# Design review: an antibody Fv against a DUF1508 protein

The starting design is an antibody Fv modelled against a DUF1508 domain-containing protein from an Actinomycetes bacterium, where it spans a strand, the loop leading into it and a neighbouring helix. All structures and binding effects described here are computed, and none has been checked by experiment.

Target sequence: MRILIDRDSNGHYRWRLVRRTPHGADVLARGVRGYPDERSCQDAAGLVGRASGEAMLIVQRSDGHWQWAISGPDGERLAESPAIFTDAAACGRALEDLRRASNGARTG

Starting design: VH: QVQLVQSGAEVKKPGSSVKVSCKASGGSFSNYFYSWVRQAPGQGLEWMGGIRVRYGTTNYAQKFQGRVTITADESTSTAYMELSSLRSEDTAVYYCARLYSFMTFAFGIWGQGTMVTVSS VL: DIQMTQSPSTLSASVGDRVTITCRASRDVQGLVAWYQQKPGKAPKLLIYLADVLESGVPSRFSGSGSGTEFTLTISSLQPDDFATYYCQQGNVNLPFTFGGGTKVEIK

Structure prediction before any mutation:
């Protein structure tokens, strides 16, 4: 897995977590906000592997589909799934698989 | 390693109250939902309620609403459950448990249990 | 409240047997099902969450499956350490959490 950081025309940095495939790359997670510099953006992307407890949640959308999120201590959304899910467990499993792949020591 | 250590066994009379403690070690105490689950002798598991420690918000099973109070003390990393108006049917082992997250909805860590006996 | 109906209540098996325990929810629980093992005088121990995700340190002979309202726990080859009582638990996003009535797995 790799962190890709893109800079927009306003100089703000946004991150995506990707896994390479034979046909390109799958985006596994994305940052919800822009950051003023590359270092702060890269540090923010590291939160996916360190998230625990109430920071990790699934959210049901108004259309009935599911999306996972990682929240900060003030309730601010820091990361989200790029895809939506029809099944709550599938949504939770997607984040759990990603967390295990980036930090397998955190499930205990 | 994370552990939940509960207070010792209690013998109570009908009509009284009991307060059970659950001290957490390791990690962030405030970052978790702590629940209480009881088990009467020879019976199954019954969820009573829980607390989101950071926000102080509680949820109670309808059966216990009005009799149970769940609190937490961040300075001591301790959750509490108080059950009032005790009856003989409240004789059970009371467990505290920590929820993994609001994506898994499963209890990964449990206290050792506290036996509460209600008898005349 | 969502009721979890677990069957059988008691199961006799020999070491090496394939054991299957079933849990039915009174309505769709979105795959948010956990399984626990409990031995006499001890707290429950988490085995499976999200219907089919194995908890770290749990032997691979344990597996979970199911969707909608019907879920199973399977022990592919029963070992002496597996004689215990097993509980399913639903954890949909709306409280309360509820448990099945338990299945006691006995040696014979």
């Amino acid at each position: 897995m790799r962190i890709l950081i893109d800079r927009d025309s306003n100089g703000h940095y946004r991150w995506r977590l990707v896994r390479r495939t034979p046909h390109g790359a799958d985006v596994l997670a994305r940052g919800v906000r822009g950051y003023p510099d590359e270092r702060s953006c890269q540090d923010a992307a590291g939160l996916v592997g360190r998230a625990s407890g109430e920071a990790m949640l699934i959210v049901q959308r108004s259309d009935g589909h599911w999306q996972w999120a990682i929240s900060g201590p003030d309730g601010e959304r820091l990361a989200e799934s790029p895809a939506i899910f029809t099944d709550a467990a599938a949504c939770g499993r997607a984040l759990e698989d990603l967390r295990r792949a980036s930090n397998g020591a955190r499930t205990g | 390693q994370v552990q939940l250590v509960q207070s010792g066994a209690e013998v109570k009379k009908p009509g009284s109250s009991v307060k059970v403690s659950c001290k957490a070690s390791g990690g962030s105490f405030s970052n978790y939902f702590y629940s209480w689950v009881r088990q009467a002798p020879g019976q199954g598991l019954e969820w009573m309620g829980g607390i989101r420690v950071r926000y102080g918000t509680t949820n109670y099973a309808q059966k216990f609403q009005g009799r149970v109070t769940i609190t937490a003390d961040e300075s001591t990393s301790t959750a509490y459950m108080e059950l009032s108006s005790l009856r003989s049917e409240d004789t059970a082992v009371y467990y505290c448990a920590r929820l993994y997250s609001f994506m898994t909805f499963a209890f990964g860590i449990w206290g050792q249990g506290t036996m509460v006996t209600v008898s005349s | 409240d969502i009721q979890m109906t677990q069957s059988p209540s008691t199961l006799s098996a020999s070491v090496g047997d394939r054991v299957t325990i079933t849990c039915r929810a009174s309505r769709d629980v979105q795959g948010l099902v956990a399984w626990y093992q409990q031995k006499p005088g001890k707290a429950p121990k988490l085995l499976i969450y999200l219907a089919d995700v194995l908890e770290s340190g749990v032997p691979s002979r344990f597996s979970g499956s199911g969707s909608g309202t019907e879920f199973t726990l399977t022990i592919s080859s029963l070992q002496p350490d597996d004689f215990a009582t097993y509980y399913c638990q639903q954890g949909n996003v709306n409280l309360p959490f509820t448990f099945g009535g338990g299945t006691k797995v006995e040696i014979k």

Residues are numbered sequentially along each chain, not by an antibody scheme. Heavy-chain N31 hydrogen-bonds to target S52 and E54 in the loop, and heavy-chain R52 forms a salt bridge with that glutamate. In CDR-H3, F102 makes backbone hydrogen bonds with target strand residues M56 and I58, while M103 lies between strand and helix.

The light chain covers the helix. Its Q30 hydrogen-bonds to target W66, A88 and A89, its Y49 hydrogen-bonds to target E96 and R100, and its L50, D52 and V53 surround target R93. Each variant is built on and compared with the template, the best design so far.

## 1. Light-chain Q30F/Y49E

Light-chain Q30F/Y49E greatly reduces predicted binding. The variant cannot be placed reliably, so any explanation rests on the old contacts. Phenylalanine cannot supply the glutamine's side-chain hydrogen bonds to target W66 and A88, and glutamate would bring a negative charge near target E96. Either mutation could be responsible.

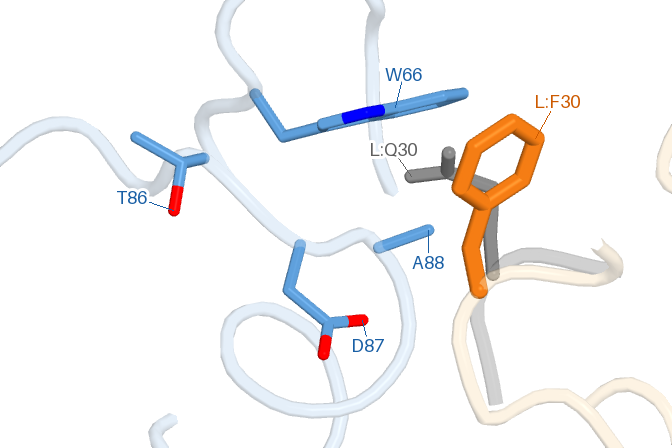
Light-chain Q30F laid onto the template's pose near target W66, T86, D87 and A88, with the old side chain gray, the new one orange and target residues blue. The close-ups each come from a single predicted structure, whose polar contacts are dashed; only those that persist from model to model count as bonds in the text.

## 2. Light-chain V53N

With light-chain V53N, the modelled interaction gets much weaker. The CDR-L2 valine rests against target R93, and the variant has no dependable binding geometry. A polar amide may be a poor partner for the hydrocarbon part of the arginine side chain.

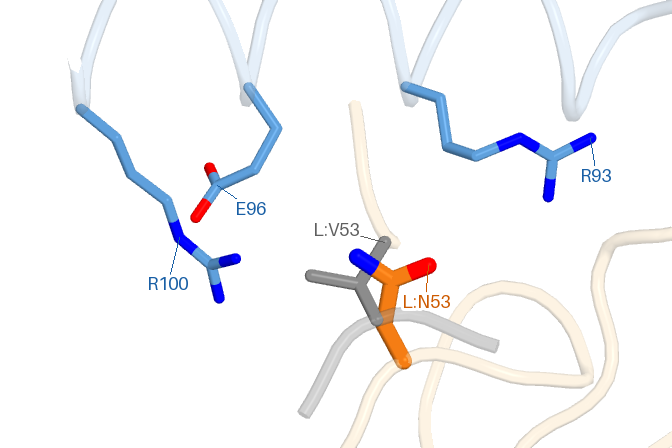
Light-chain V53N beside target R93, E96 and R100.

## 3. Heavy-chain R54S and light-chain L54V

Heavy-chain R54S with light-chain L54V gives a large predicted loss. In the template, the CDR-H2 arginine only grazes target P73, and the CDR-L2 leucine only grazes target R100. These marginal contacts do not explain the result, and the variant's placement is too uncertain to help.

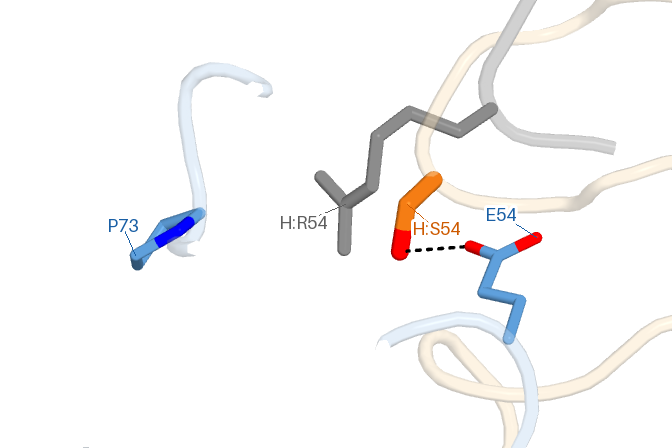
Heavy-chain R54S near target E54 and P73.

## 4. Light-chain G31K/V53E

Predicted affinity is far lower for light-chain G31K/V53E. The CDR-L1 glycine lies at the edge of target A89, where lysine would add bulk and charge. Glutamate might seem a natural partner for target R93, but no reliable complex emerges. Loss of the valine is a plausible cause, given variant 2, though the two mutations are not separated.

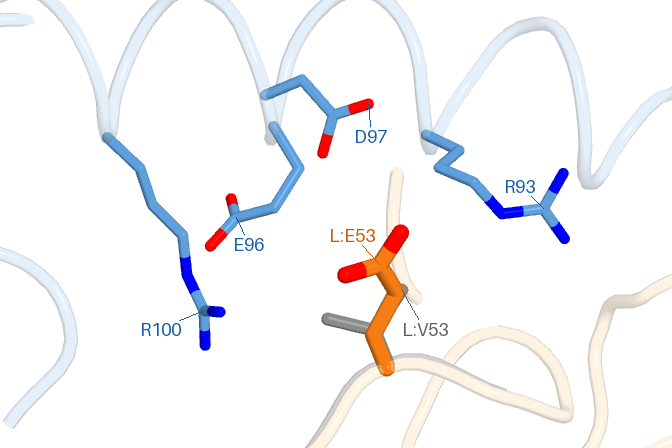
Light-chain V53E laid onto the template's pose, with target R93, E96, D97 and R100.

## 5. Heavy-chain S28T

Heavy-chain S28T leaves predicted binding essentially unchanged. Neither residue keeps a contact with the target from this CDR-H1 position, so the added methyl group probably has little to act on. The template retains serine.

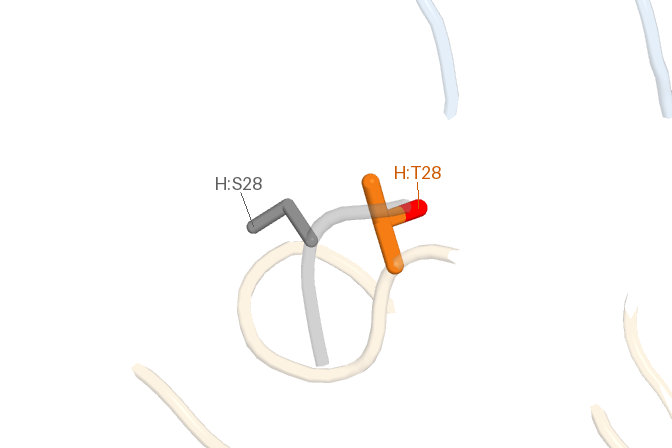
Heavy-chain S28T, with no target residue close enough to be drawn.

## 6. Light-chain V53D

Light-chain V53D brings a large predicted loss. Aspartate replaces the valine against target R93, and the binding geometry again becomes uncertain. Asparagine, glutamate and aspartate have now all appeared here in much weaker variants, suggesting that nonpolar contact matters more than charge pairing. Nearby target E96 may further disfavor the acids.

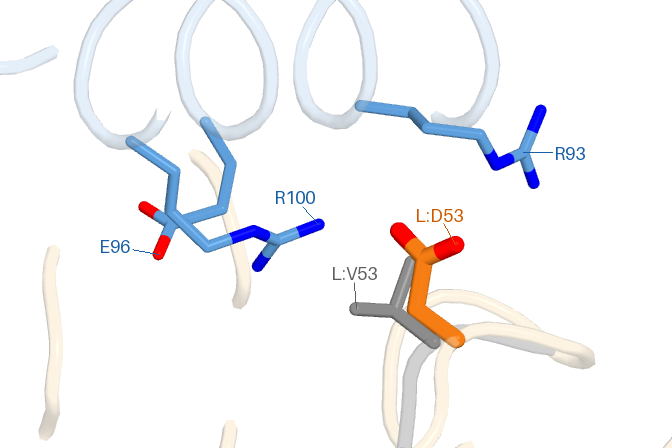
Light-chain V53D beside target R93, E96 and R100.

## 7. Light-chain Q30M

The modelled interaction is much weaker with light-chain Q30M. Methionine is close to glutamine in size but lacks the amide that hydrogen-bonds to target W66 and the A88 backbone. Those bonds probably matter, although the variant yields no trustworthy structure to confirm it.

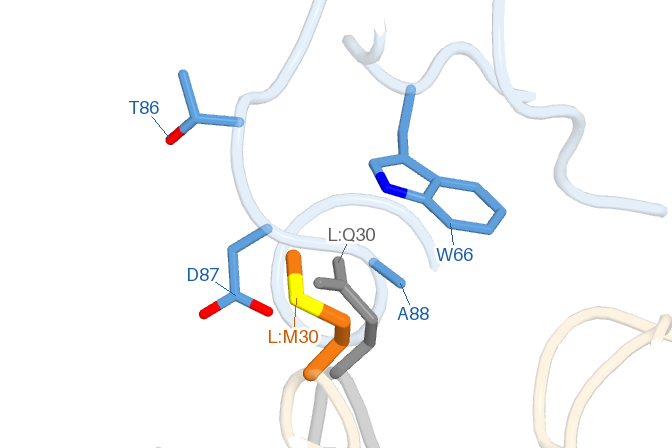
Light-chain Q30M near target W66, T86, D87 and A88.

## 8. Heavy-chain Y100F

Predicted affinity stays about level with heavy-chain Y100F. Both rings make only glancing contact with target G53, so the hydroxyl of this CDR-H3 residue appears to contribute little in the current template. Tyrosine is retained.

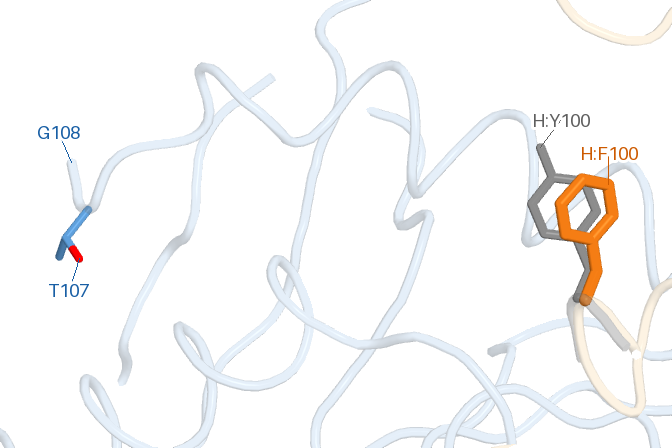
Heavy-chain Y100F with target T107 and G108.

## 9. Heavy-chain N31D and light-chain Q30M

Combining heavy-chain N31D with light-chain Q30M sharply reduces predicted binding. The aspartate keeps the backbone hydrogen bond to target E54 but loses the asparagine's bonds to target S52. The methionine leans on target W66 and keeps the backbone bond to A89, but the hydrogen bonds to W66 and A88 disappear. Since Q30M alone already gives a large loss, the cost of N31D is unknown.

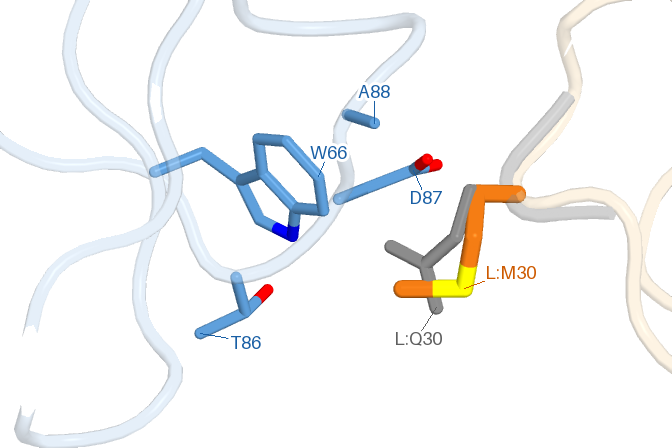
Light-chain Q30M in the double mutant, with target W66, T86, D87 and A88.

## 10. Heavy-chain G108D

Heavy-chain G108D improves predicted binding, and the variant becomes the template. Neither glycine nor aspartate holds a lasting target contact, but heavy-chain Y100 now lies against target M56 and hydrogen-bonds to target R99. The effect looks indirect: replacing a flexible glycine near the base of CDR-H3 may change how the loop is presented.

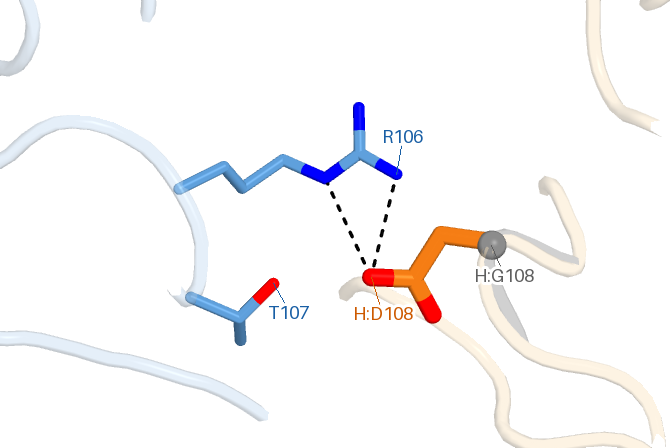
Heavy-chain G108D near target R106 and T107.

## 11. Light-chain D52S

Light-chain D52S gives a predicted gain and joins heavy-chain G108D in the template. The salt bridge to target R93 is lost, and serine only brushes that residue. Relative to the previous template, heavy-chain M103 gains contact with target I58 and G92, while heavy-chain F102 loses its backbone bond to target M56 and its contact with L57.

These mixed changes offer no clear explanation. The salt bridge may not have repaid the cost of stripping water from its charges.

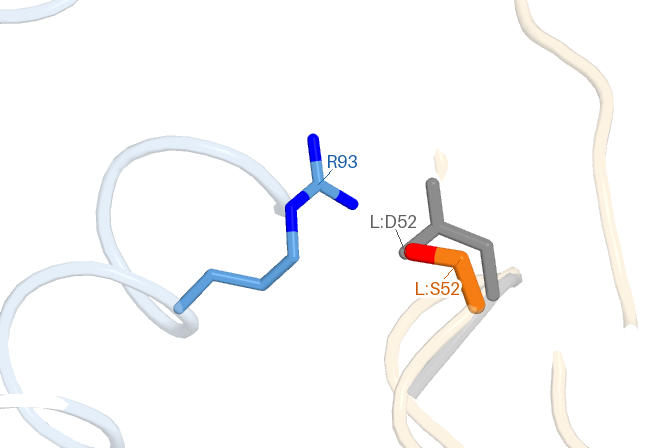
Light-chain D52S beside target R93.

## 12. Heavy-chain R54H

With heavy-chain R54H, predicted binding is about the same. Arginine rests against target P73 in this template, whereas histidine scarcely reaches it. Heavy-chain Y55 also loses its hydrogen bond to the P73 backbone, and heavy-chain F102 and light-chain L32 lose contact with target E54 and I58, respectively. These contacts seem to carry little net weight, and the mutation is not carried forward.

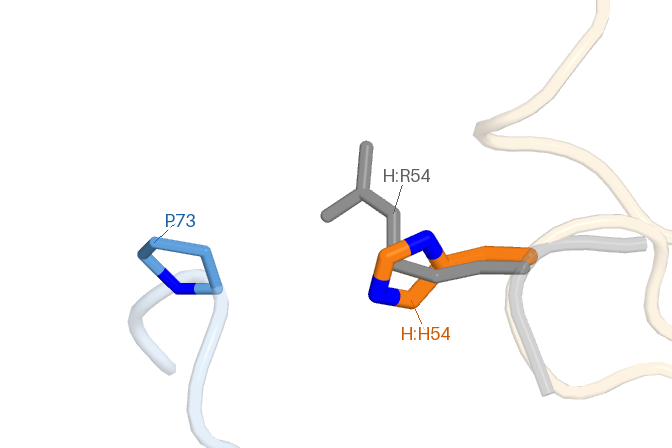
Heavy-chain R54H beside target P73.

## 13. Heavy-chain F33I and light-chain L50T

Heavy-chain F33I with light-chain L50T makes predicted affinity much lower. The CDR-H1 phenylalanine only skims target E54, whereas the CDR-L2 leucine covers target A89, G92 and R93. A shorter, polar threonine may cover that helix surface poorly. However, the variant has no reliable placement, and F33I could also disturb the heavy-chain loops.

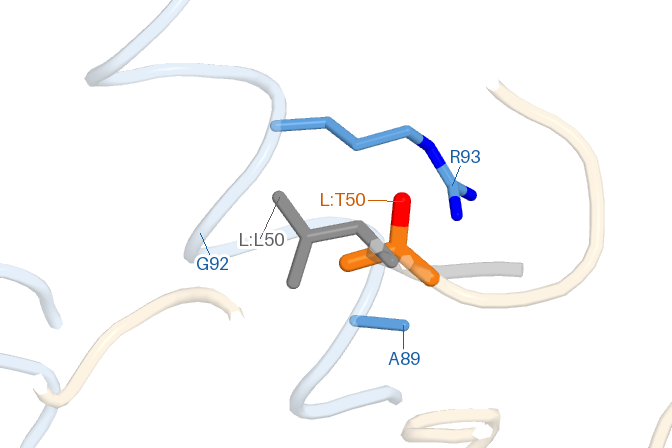
Light-chain L50T with target A89, G92 and R93.

## 14. Light-chain L50Y

Light-chain L50Y produces no clear predicted gain or loss. Tyrosine preserves the leucine's helix contacts and extends to target E96, so a larger residue appears to fit. Elsewhere, heavy-chain M103 trades target E96 for W68, and light-chain Q30 adds a backbone bond to target A88. Heavy-chain Y100 and F102 lose hydrogen bonds to target R99 and I58, respectively. The changes may offset one another, and the template keeps leucine.

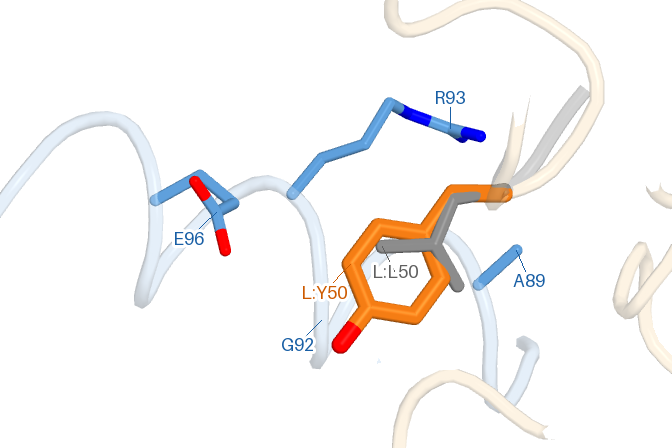
Light-chain L50Y with target A89, G92, R93 and E96.

## 15. Heavy-chain M103A and light-chain V93P

Heavy-chain M103A with light-chain V93P strengthens the modelled interaction, and both enter the template. Alanine gives up the methionine's contacts with target I58, G92, L95 and E96, but stays against M56 and L57 and adds a backbone hydrogen bond to M56. Heavy-chain F102 regains its own backbone bond to target M56 and its contact with L57.

In CDR-L3, proline loses the valine's contact with target W66. Heavy-chain Y100 also loses its bond to target R99, and light-chain L32 its contact with target A89. The small alanine may let CDR-H3 pair more closely with the strand, while proline may stiffen CDR-L3, but neither is tested alone.

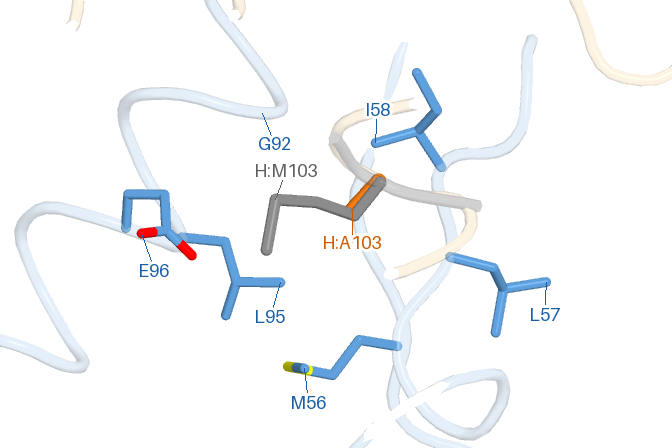
Heavy-chain M103A with target M56, L57, I58, G92, L95 and E96.

## 16. Light-chain Q30W

Light-chain Q30W greatly weakens the modelled interaction and is not kept. Tryptophan still touches target W66 and A88 and retains the backbone bond to A89, but the glutamine's side-chain hydrogen bonds are gone. Light-chain L50 also loses contact with target A89, while heavy-chain Y100 regains its bond to target R99. As with methionine, nonpolar contact appears unable to replace the amide.

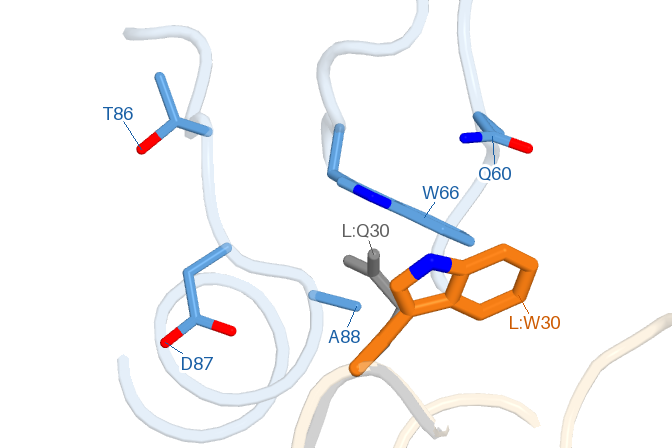
Light-chain Q30W with target Q60, W66, T86, D87 and A88.

## The final design and what the target favors

The best design is variant 15, which carries heavy-chain M103A/G108D and light-chain D52S/V93P. Its predicted binding is far better than that of the starting design, and its interface is modelled with confidence.

Final design: VH: QVQLVQSGAEVKKPGSSVKVSCKASGGSFSNYFYSWVRQAPGQGLEWMGGIRVRYGTTNYAQKFQGRVTITADESTSTAYMELSSLRSEDTAVYYCARLYSFATFAFDIWGQGTMVTVSS VL: DIQMTQSPSTLSASVGDRVTITCRASRDVQGLVAWYQQKPGKAPKLLIYLASVLESGVPSRFSGSGSGTEFTLTISSLQPDDFATYYCQQGNPNLPFTFGGGTKVEIK

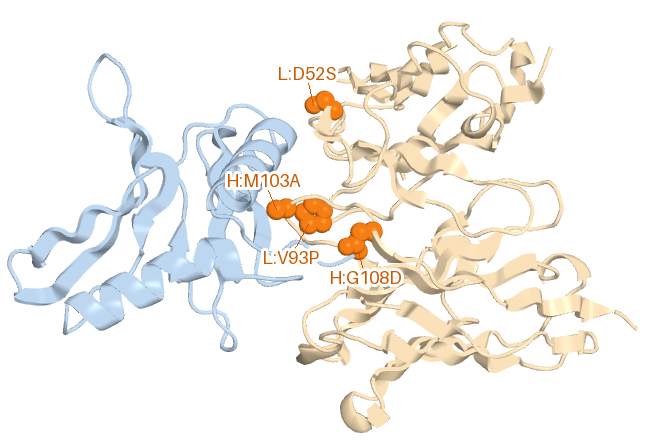
The whole final complex, with the target pale blue, the binder pale orange and side chains that differ from the start shown as orange spheres.

Along the target strand, the predictions favor backbone pairing of heavy-chain F102 and A103 with target M56, and of F102 with I58, supported by nonpolar contact from heavy-chain F102 and F105. A small side chain suffices at heavy-chain 103, at least alongside light-chain P93, and aspartate at heavy-chain 108 seems to help indirectly. Heavy-chain N31 and R52 supply polar partners for target S52 and E54, though neither is tested alone.

Along the helix, the predictions favor an amide at light-chain 30, leucine or tyrosine at 50, serine over aspartate at 52, and nonpolar valine at 53. In the final model, light-chain Y49 hydrogen-bonds to target E96 and R100, heavy-chain Y100 also bonds to E96, and light-chain E55 pairs with target R106.

The predictions argue most clearly against hydrophobic replacements for light-chain Q30 and against asparagine or acidic residues at light-chain 53. Around target R93, they favor nonpolar contact over added negative charge.